The target is an ABM domain-containing protein from Micromonosporaceae.

Target sequence: MWRDDARRGARVLRRYVPSRPERPRDTVPTPGSLPPHRTPTIPRYEAPTGRPPYRCGILADMVWEVGLIDVTPGGEDDFVDAYRKARSLLAETPGCRSVRMTRGVESPSRFVLLVEWDSVEAHEQNFRATDRFTAWRGHIGPYFAAPPRIEHFTDLD

Starting binder: GKSPAEEFLDLLKENLTEEELFAVYNNADEEIIRKALRKIFRIILEKEGEPDSDEDFEEFLKEFKKYMDRNTF

In silico complex, binder last:
Amino acid sequence: MWRDDARRGARVLRRYVPSRPERPRDTVPTPGSLPPHRTPTIPRYEAPTGRPPYRCGILADMVWEVGLIDVTPGGEDDFVDAYRKARSLLAETPGCRSVRMTRGVESPSRFVLLVEWDSVEAHEQNFRATDRFTAWRGHIGPYFAAPPRIEHFTDLD
Amino acid sequence: GKSPAEEFLDLLKENLTEEELFAVYNNADEEIIRKALRKIFRIILEKEGEPDSDEDFEEFLKEFKKYMDRNTF
């Protein structure tokens, strides 16, 4: 008897595109350390000054959007012009903190878009789900040699 | 050897029109995308010697849309 362990359509797609982890799974929490150290640790220790909070990501949950764009060879200058005309659509989006487009030195038809967002949700709700995105793709999309690839990253500095 | 992703791009370029490629690359015009990917899916299954069905294609299309939604900026 056949098993439907992987439906054929999904299996076919996964052969050709990288599989995508959603957000990090909240793997089962810490069951083994359940009594989470009830020892009230004692050393009363205070930050010695009014210095800023620690950098361990407490300050902001911003993310970097990193987009890899392969442009049709020969269309790079037109792509750059199109980006310049469309940049404000992205840069003026609520929740967008900065926008930078970079061009490959070794591979001049390859570009990396770097966008600071308040959160992944801001990118999705305020840009991708709106007419801003449609207009943006209308400007730059004609120059793509492949579907763009993007991921979001947290800042470690 | 070519990566699987490069093989997929070659398949698209070899079998789709410019209008279909634009739609797929830009996630624009769902009807054009569906028609284009229906052709691609059929070709893939023929090469693998596997049966083709609309149900399997709809799953392929659904997964492709999820991939495109995650890779759009």

All structures and outcomes described here are a model's predictions, and none has been measured.

## Design 1: positions 26 and 48

The starting binder, the first template, received N26→T/E48→Y. N26 had hydrogen-bonded to the backbone of target G141, while E48 had grazed target V12, R15 and Y16. Next to the template, the variant was predicted to bind worse. It could not be placed reliably, so its contacts were unknown. Threonine may have been too short to reach that backbone.

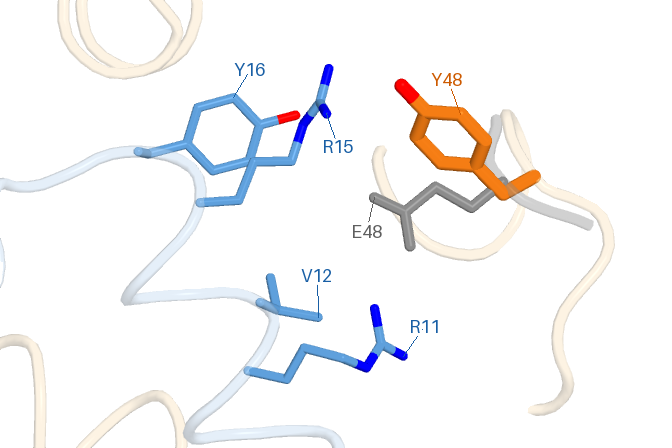
E48→Y is overlaid on the template's pose near target V12, R15 and Y16, with the old side chain gray, the new one orange and the target blue. In every panel, a dashed line is a polar contact in that particular model; the description keeps to bonds found in a majority of the models.

## Design 2: positions 48, 60 and 71

In E48→D/F60→L/N71→L, F60 had rested on target G9, V12 and L13, N71 on target R149, and E48 at the interface's edge. Set against the template, its predicted binding was inferior. No dependable pose emerged. Leucine perhaps covered the target helix less fully than a flat ring.

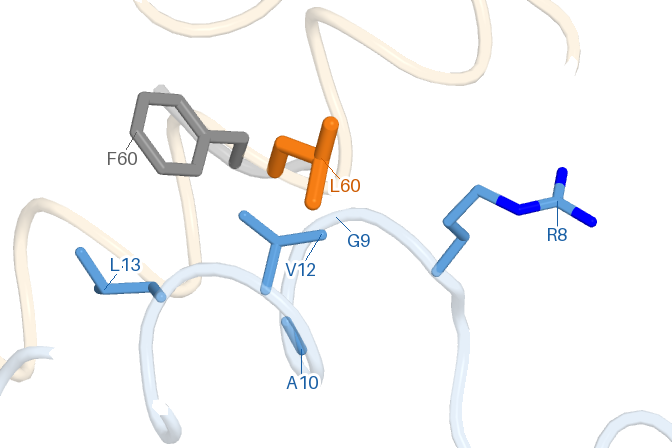
F60→L is overlaid on the template's pose beside target G9, V12 and L13.

## Design 3: positions 25 and 59

Y25→N/E59→K replaced a tyrosine that lay along target F144 to P147, hydrogen-bonding to the A145 backbone, and a glutamate touching target R7, G9 and A10. This pair was expected to bind more loosely than the template. Its placement was uncertain. Asparagine probably lacked tyrosine's reach, and lysine brought positive charge toward an arginine-rich helix.

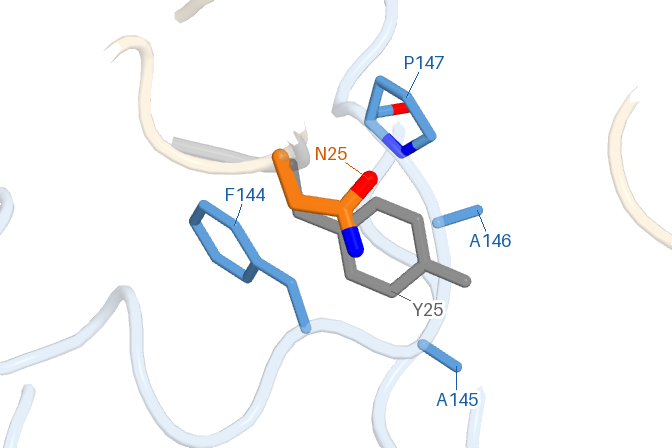
Y25→N is overlaid on the template's pose along target F144 to P147.

## Design 4: positions 8, 63 and 64

Before F8→H/E63→K/F64→L, F8 had touched target Y16, E63 target A10 and L13, and F64 target L13. The computed change in binding was a decrease. Without a trustworthy pose, reduced nonpolar packing and charge reversal were both plausible causes.

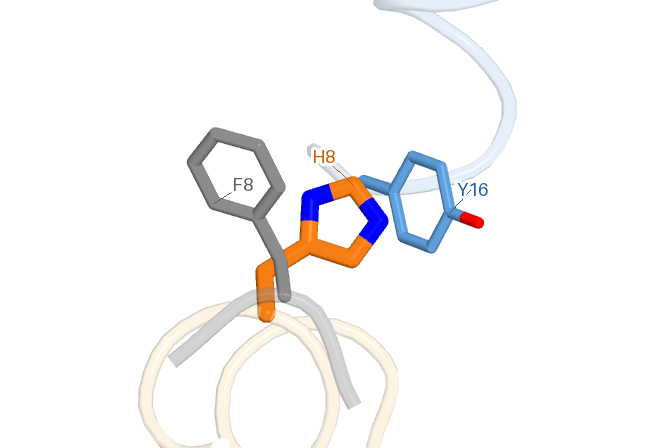
F8→H is overlaid on the template's pose beside target Y16.

## Design 5: positions 59, 63 and 73

E59→R/E63→A/F73→W altered two acids facing the target helix around A10, plus the terminal F73, which had nestled among target E65, I69, L113, P148 and I150. The variant was predicted to bind worse than the template. Its position was unresolved. Losing the acids may have cost attraction to target arginines, or tryptophan may have crowded the pocket.

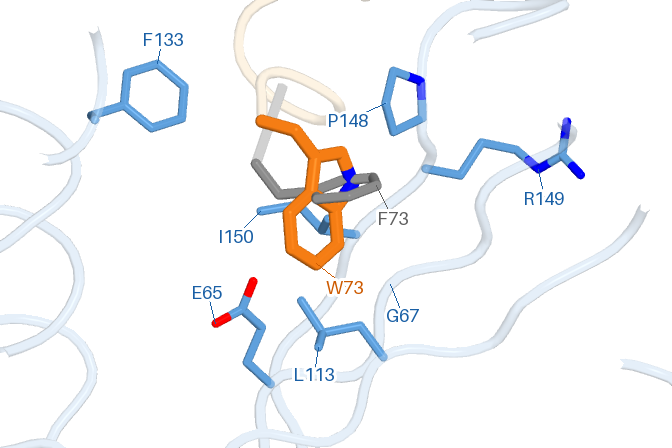
F73→W is shown with target E65, L113, P148 and I150.

## Design 6: positions 22 and 71

In F22→L/N71→G, F22 had covered target G141 and P142, and N71 had leaned on target R149. Compared with the template, modelled binding was inferior. The model settled on no clear arrangement. Both substitutions removed contact surface, and glycine could also have loosened the end of the binder's fourth helix.

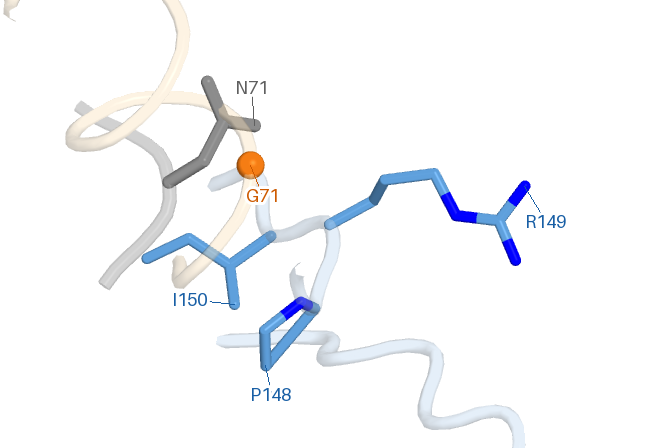
N71→G is overlaid on the template's pose near target P148, R149 and I150.

## Design 7: positions 4 and 73

P4→Q/F73→Y changed the proline against target Y16 and the ring in the target's I69/L113 pocket. A looser hold than the template's was predicted. The pose was doubtful, but burying tyrosine's hydroxyl among nonpolar residues may have been costly.

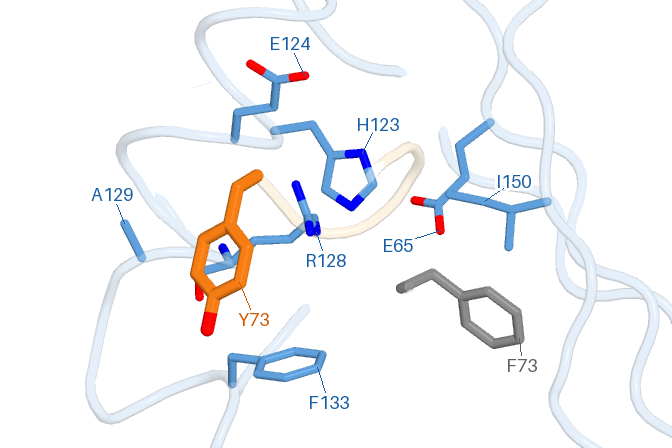
F73→Y is overlaid on the template's pose with target E65, F133 and I150.

## Design 8: positions 26 and 73

N26→Q/F73→V lengthened the amide bonded to target G141 and shrank the residue in the same target pocket. Computed binding decreased relative to the template. No reliable complex resulted. Glutamine may have overshot its partner, or valine underfilled the pocket.

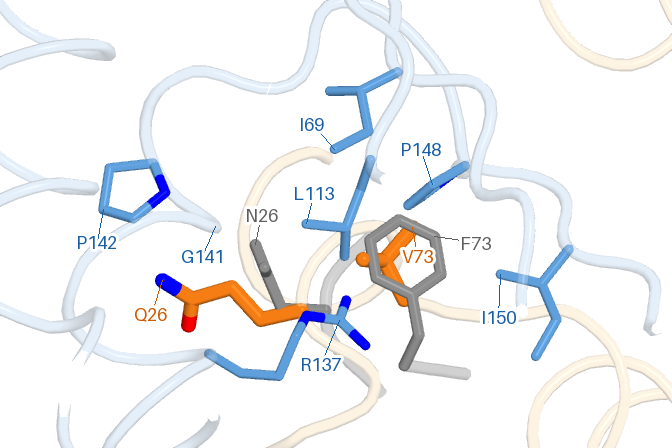
F73→V and N26→Q are shown with target I69, L113, R137 and G141.

## Design 9: positions 8 and 41

F8→L/F41→N removed the rings lying against target Y16 and target G9 and V12, respectively. Beside the template, the variant was expected to bind worse. Its docking remained ambiguous. A small polar asparagine probably made a poor cover for the target's valine.

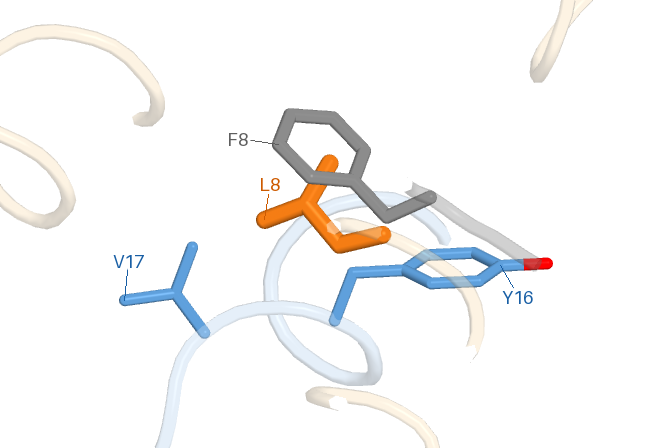
F8→L is shown with target Y16 and V17.

## Design 10: positions 63 and 73

E63→Q/F73→Y neutralized the acid over target A10 and L13 and again changed the ring near target I69. Predicted binding was inferior to the template's, with no convincing pose. Both designs containing Y73 had now lost ground, although neither tested it alone.

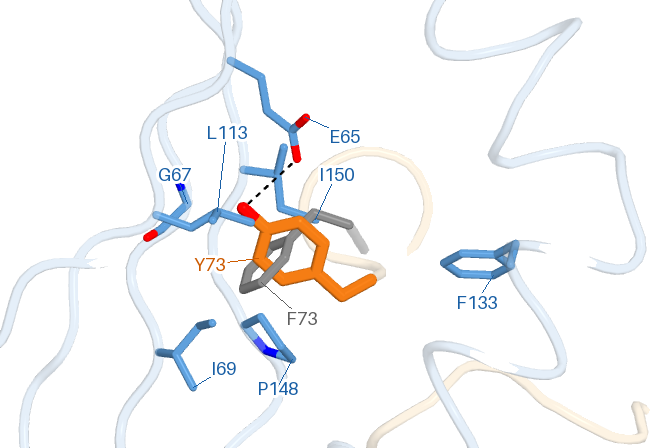
F73→Y is shown with target G67, I69, L113 and I150.

## Design 11: positions 5, 41 and 72

Before A5→L/F41→Y/T72→Q, A5 had brushed target Y16 and F41 had covered target G9 and V12. T72 had touched target F133 and made a backbone hydrogen bond with target R128. This combination was predicted to bind more tightly, and it became the template.

L5 reached target R149 and formed a backbone-to-backbone hydrogen bond with target Y16. Y41 kept the old packing, and Q72 hydrogen-bonded to target R137. Elsewhere, binder Y25 gained a bond to target R137, while binder E50 lost its salt bridge to target R8. The longer side chains at 5 and 72 plausibly helped, but their contributions could not be separated.

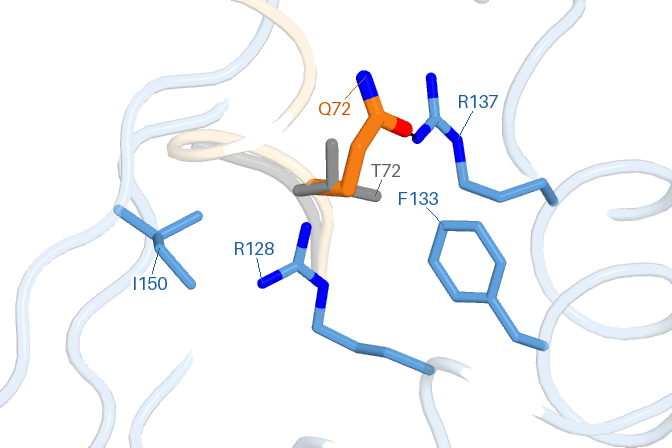
T72→Q is shown with target R128, F133 and R137.

## Design 12: positions 48, 60 and 68

In the new template, E48 formed a salt bridge with target R15, F60 covered target G9, V12 and L13, and M68 touched target P147. For E48→N/F60→Y/M68→T, the computed change in binding was a large decrease. No pose could be trusted. The substitutions likely sacrificed an ion pair while making two nonpolar contacts more polar.

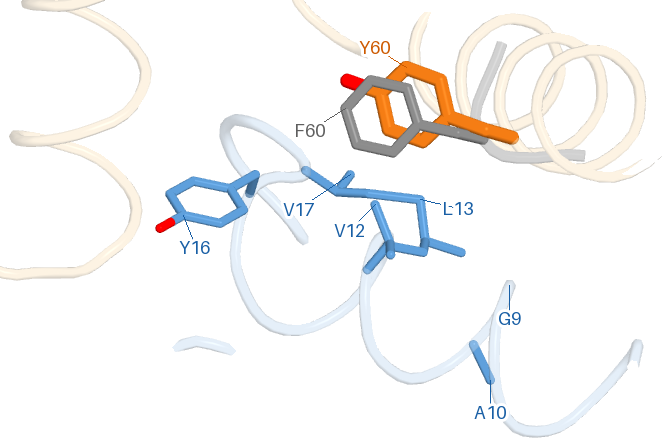
F60→Y is shown with target G9, V12 and L13.

## Design 13: positions 71 and 72

N71→F/Q72→T replaced the hydrogen-bond partners of target R20 and R137, respectively. Next to the template, the variant was predicted to bind about equally well, and it was not adopted. F71 lay against target R149 and E151 and bonded backbone to backbone with target I150, whereas T72 made only glancing contacts. Gains at one position may have offset losses at the other.

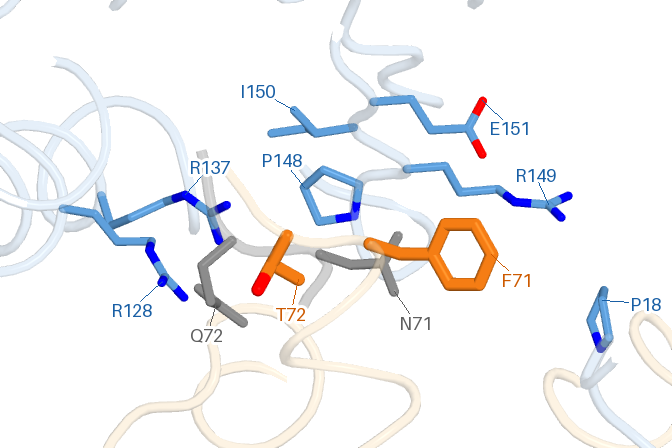
N71→F and Q72→T are shown with target R137, R149, I150 and E151.

## Design 14: positions 9 and 53

In L9→K/S53→T, L9 had rested on target A146 and P147, and S53 had lacked any lasting target contact. Set against the template, modelled binding was inferior. The pose was indeterminate, though a long, positive lysine may have been unwelcome near target R149.

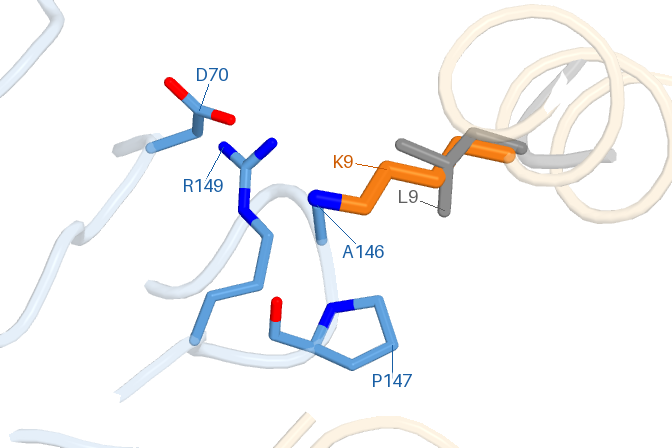
L9→K is overlaid on the template's pose near target A146, P147 and R149.

## Design 15: positions 48, 63 and 72

E48→M/E63→K/Q72→T replaced the salt-bridge partners of target R15 and R14 and the hydrogen-bond partner of target R137. The variant was expected to bind more loosely than the template. It could not be positioned with confidence. Since T72 had appeared in an even result in design 13, suspicion fell more on the lost acids.

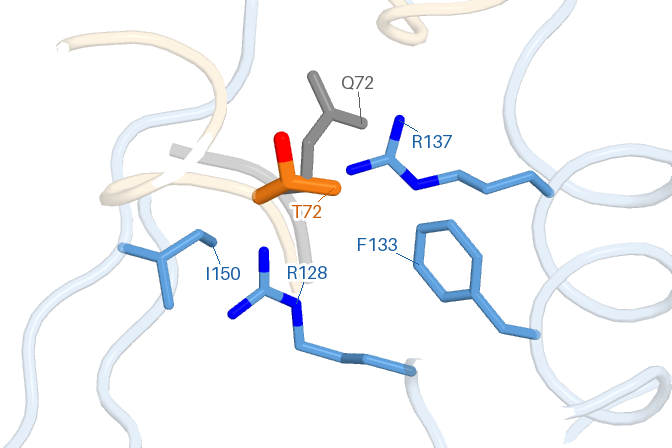
Q72→T is shown with target R128, F133 and R137.

## Design 16: positions 59 and 73

Before E59→D/F73→I, E59 had touched target G9, while F73 in this template only skimmed target E65, H123, F133, R137 and I150. The computed change in binding was an increase, making this the template.

D59 kept both the charge and the contact. I73 settled against target G67, I69, L113, F144 and P148, with a backbone hydrogen bond to target W136. Isoleucine may have fitted this pocket better than rings or the smaller valine, although every substitution here came with others.

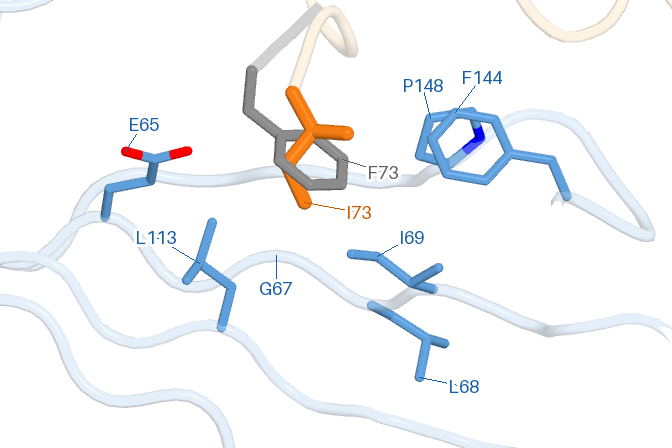
F73→I is shown with target G67, I69, L113, F144 and P148.

## Design 17: positions 41 and 72

In Y41→Q/Q72→L, Y41 had covered target G9 and V12. Q72 now lay against target R128 and F133, with a backbone hydrogen bond to R128. The variant was predicted to bind far worse than the template.

L72 preserved those contacts, but Q41 shifted to target L13, and binder P4 and L5 lost interactions with target Y16. As in design 9, removing the ring at 41 may have unsettled packing along the target helix.

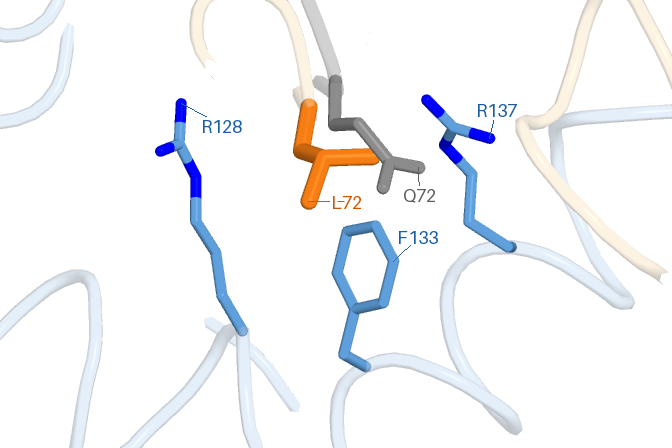
Q72→L is shown with target R128, F133 and R137.

## Design 18: positions 26 and 72

N26→L/Q72→F replaced an asparagine hydrogen-bonded to target R137 and G141 and the glutamine against target R128 and F133. Compared with the template, predicted binding was greatly inferior. No credible pose was found. Leucine's side chain could not make the hydrogen bonds, and phenylalanine may have been too bulky.

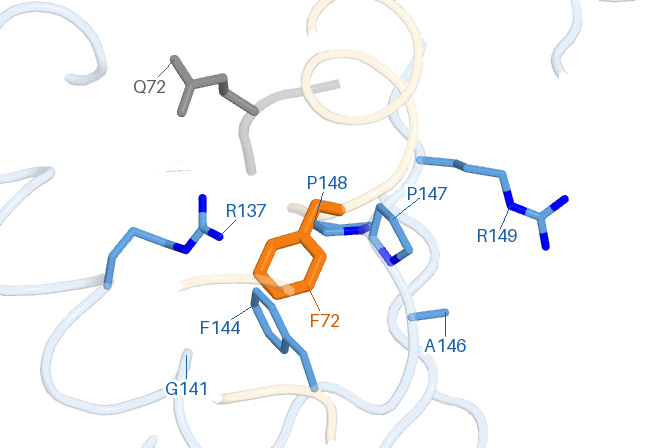
Q72→F is overlaid on the template's pose with target R137, F144 and P148.

## Design 19: positions 9 and 70

Before L9→N/R70→E, L9 had touched target P147, and R70 had hydrogen-bonded to the backbone of target P18. This pair was predicted to bind far more tightly than the template and was kept.

N9 lay against target A146 and P147 and hydrogen-bonded to the A145 backbone, an arrangement probably better suited to a short amide than to lysine. E70 rested on target R20 with a backbone hydrogen bond. No salt bridge appeared, but the charge reversal plausibly relieved repulsion. Binder Y67 and N71 also gained hydrogen bonds, to target P148 and R20, respectively. Neither substitution could be credited alone.

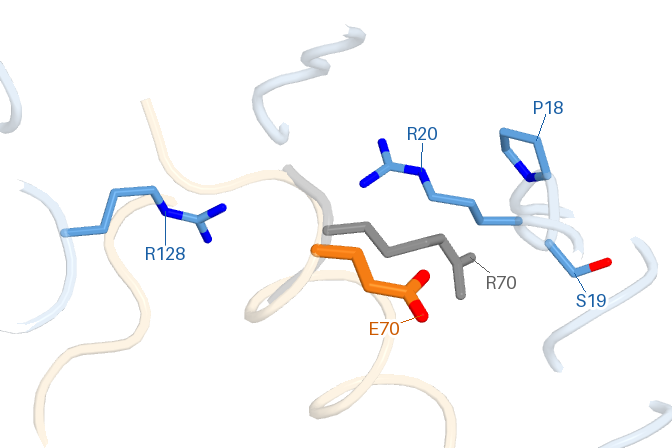
R70→E is shown with target P18, S19, R20 and R128.

## What the predictions favor

Design 19 was the best overall, with a confidently modelled interface and far better predicted binding than the starting binder. It carried A5→L/L9→N/F41→Y/E59→D/R70→E/T72→Q/F73→I.

Final binder: GKSPLEEFNDLLKENLTEEELFAVYNNADEEIIRKALRKIYRIILEKEGEPDSDEDFEDFLKEFKKYMDENQI

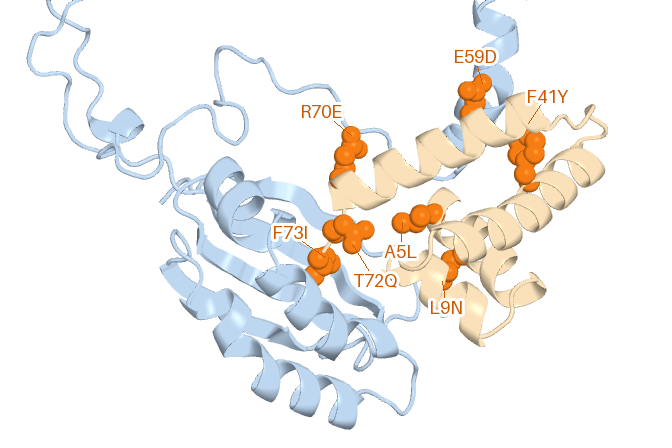
The final complex is shown with the target pale blue, the binder pale orange and the substituted side chains as orange spheres.

Because substitutions always came in groups, each preference is an inference. Along the target helix from G9 to Y16, the predictions favored rings at binder positions 8, 41 and 60, with leucine at 5. Around these, they favored acids at 48, 56, 59, 63 and 70, near the target's arginines.

On the target stretch from R137 to P147, they favored aromatic F22 and Y25 on the binder, with short amides at 9 and 26 to bond with exposed backbone. In the binder's tail, they favored glutamine at 72 beside target R137 and isoleucine at 73 in the pocket at target I69 and P148.

The changes to avoid, on this evidence, were adding positive charge at 9, 59 or 63, removing the acid at 48 or 63, replacing N26, and trading interface rings at 25 or 41 for polar amides.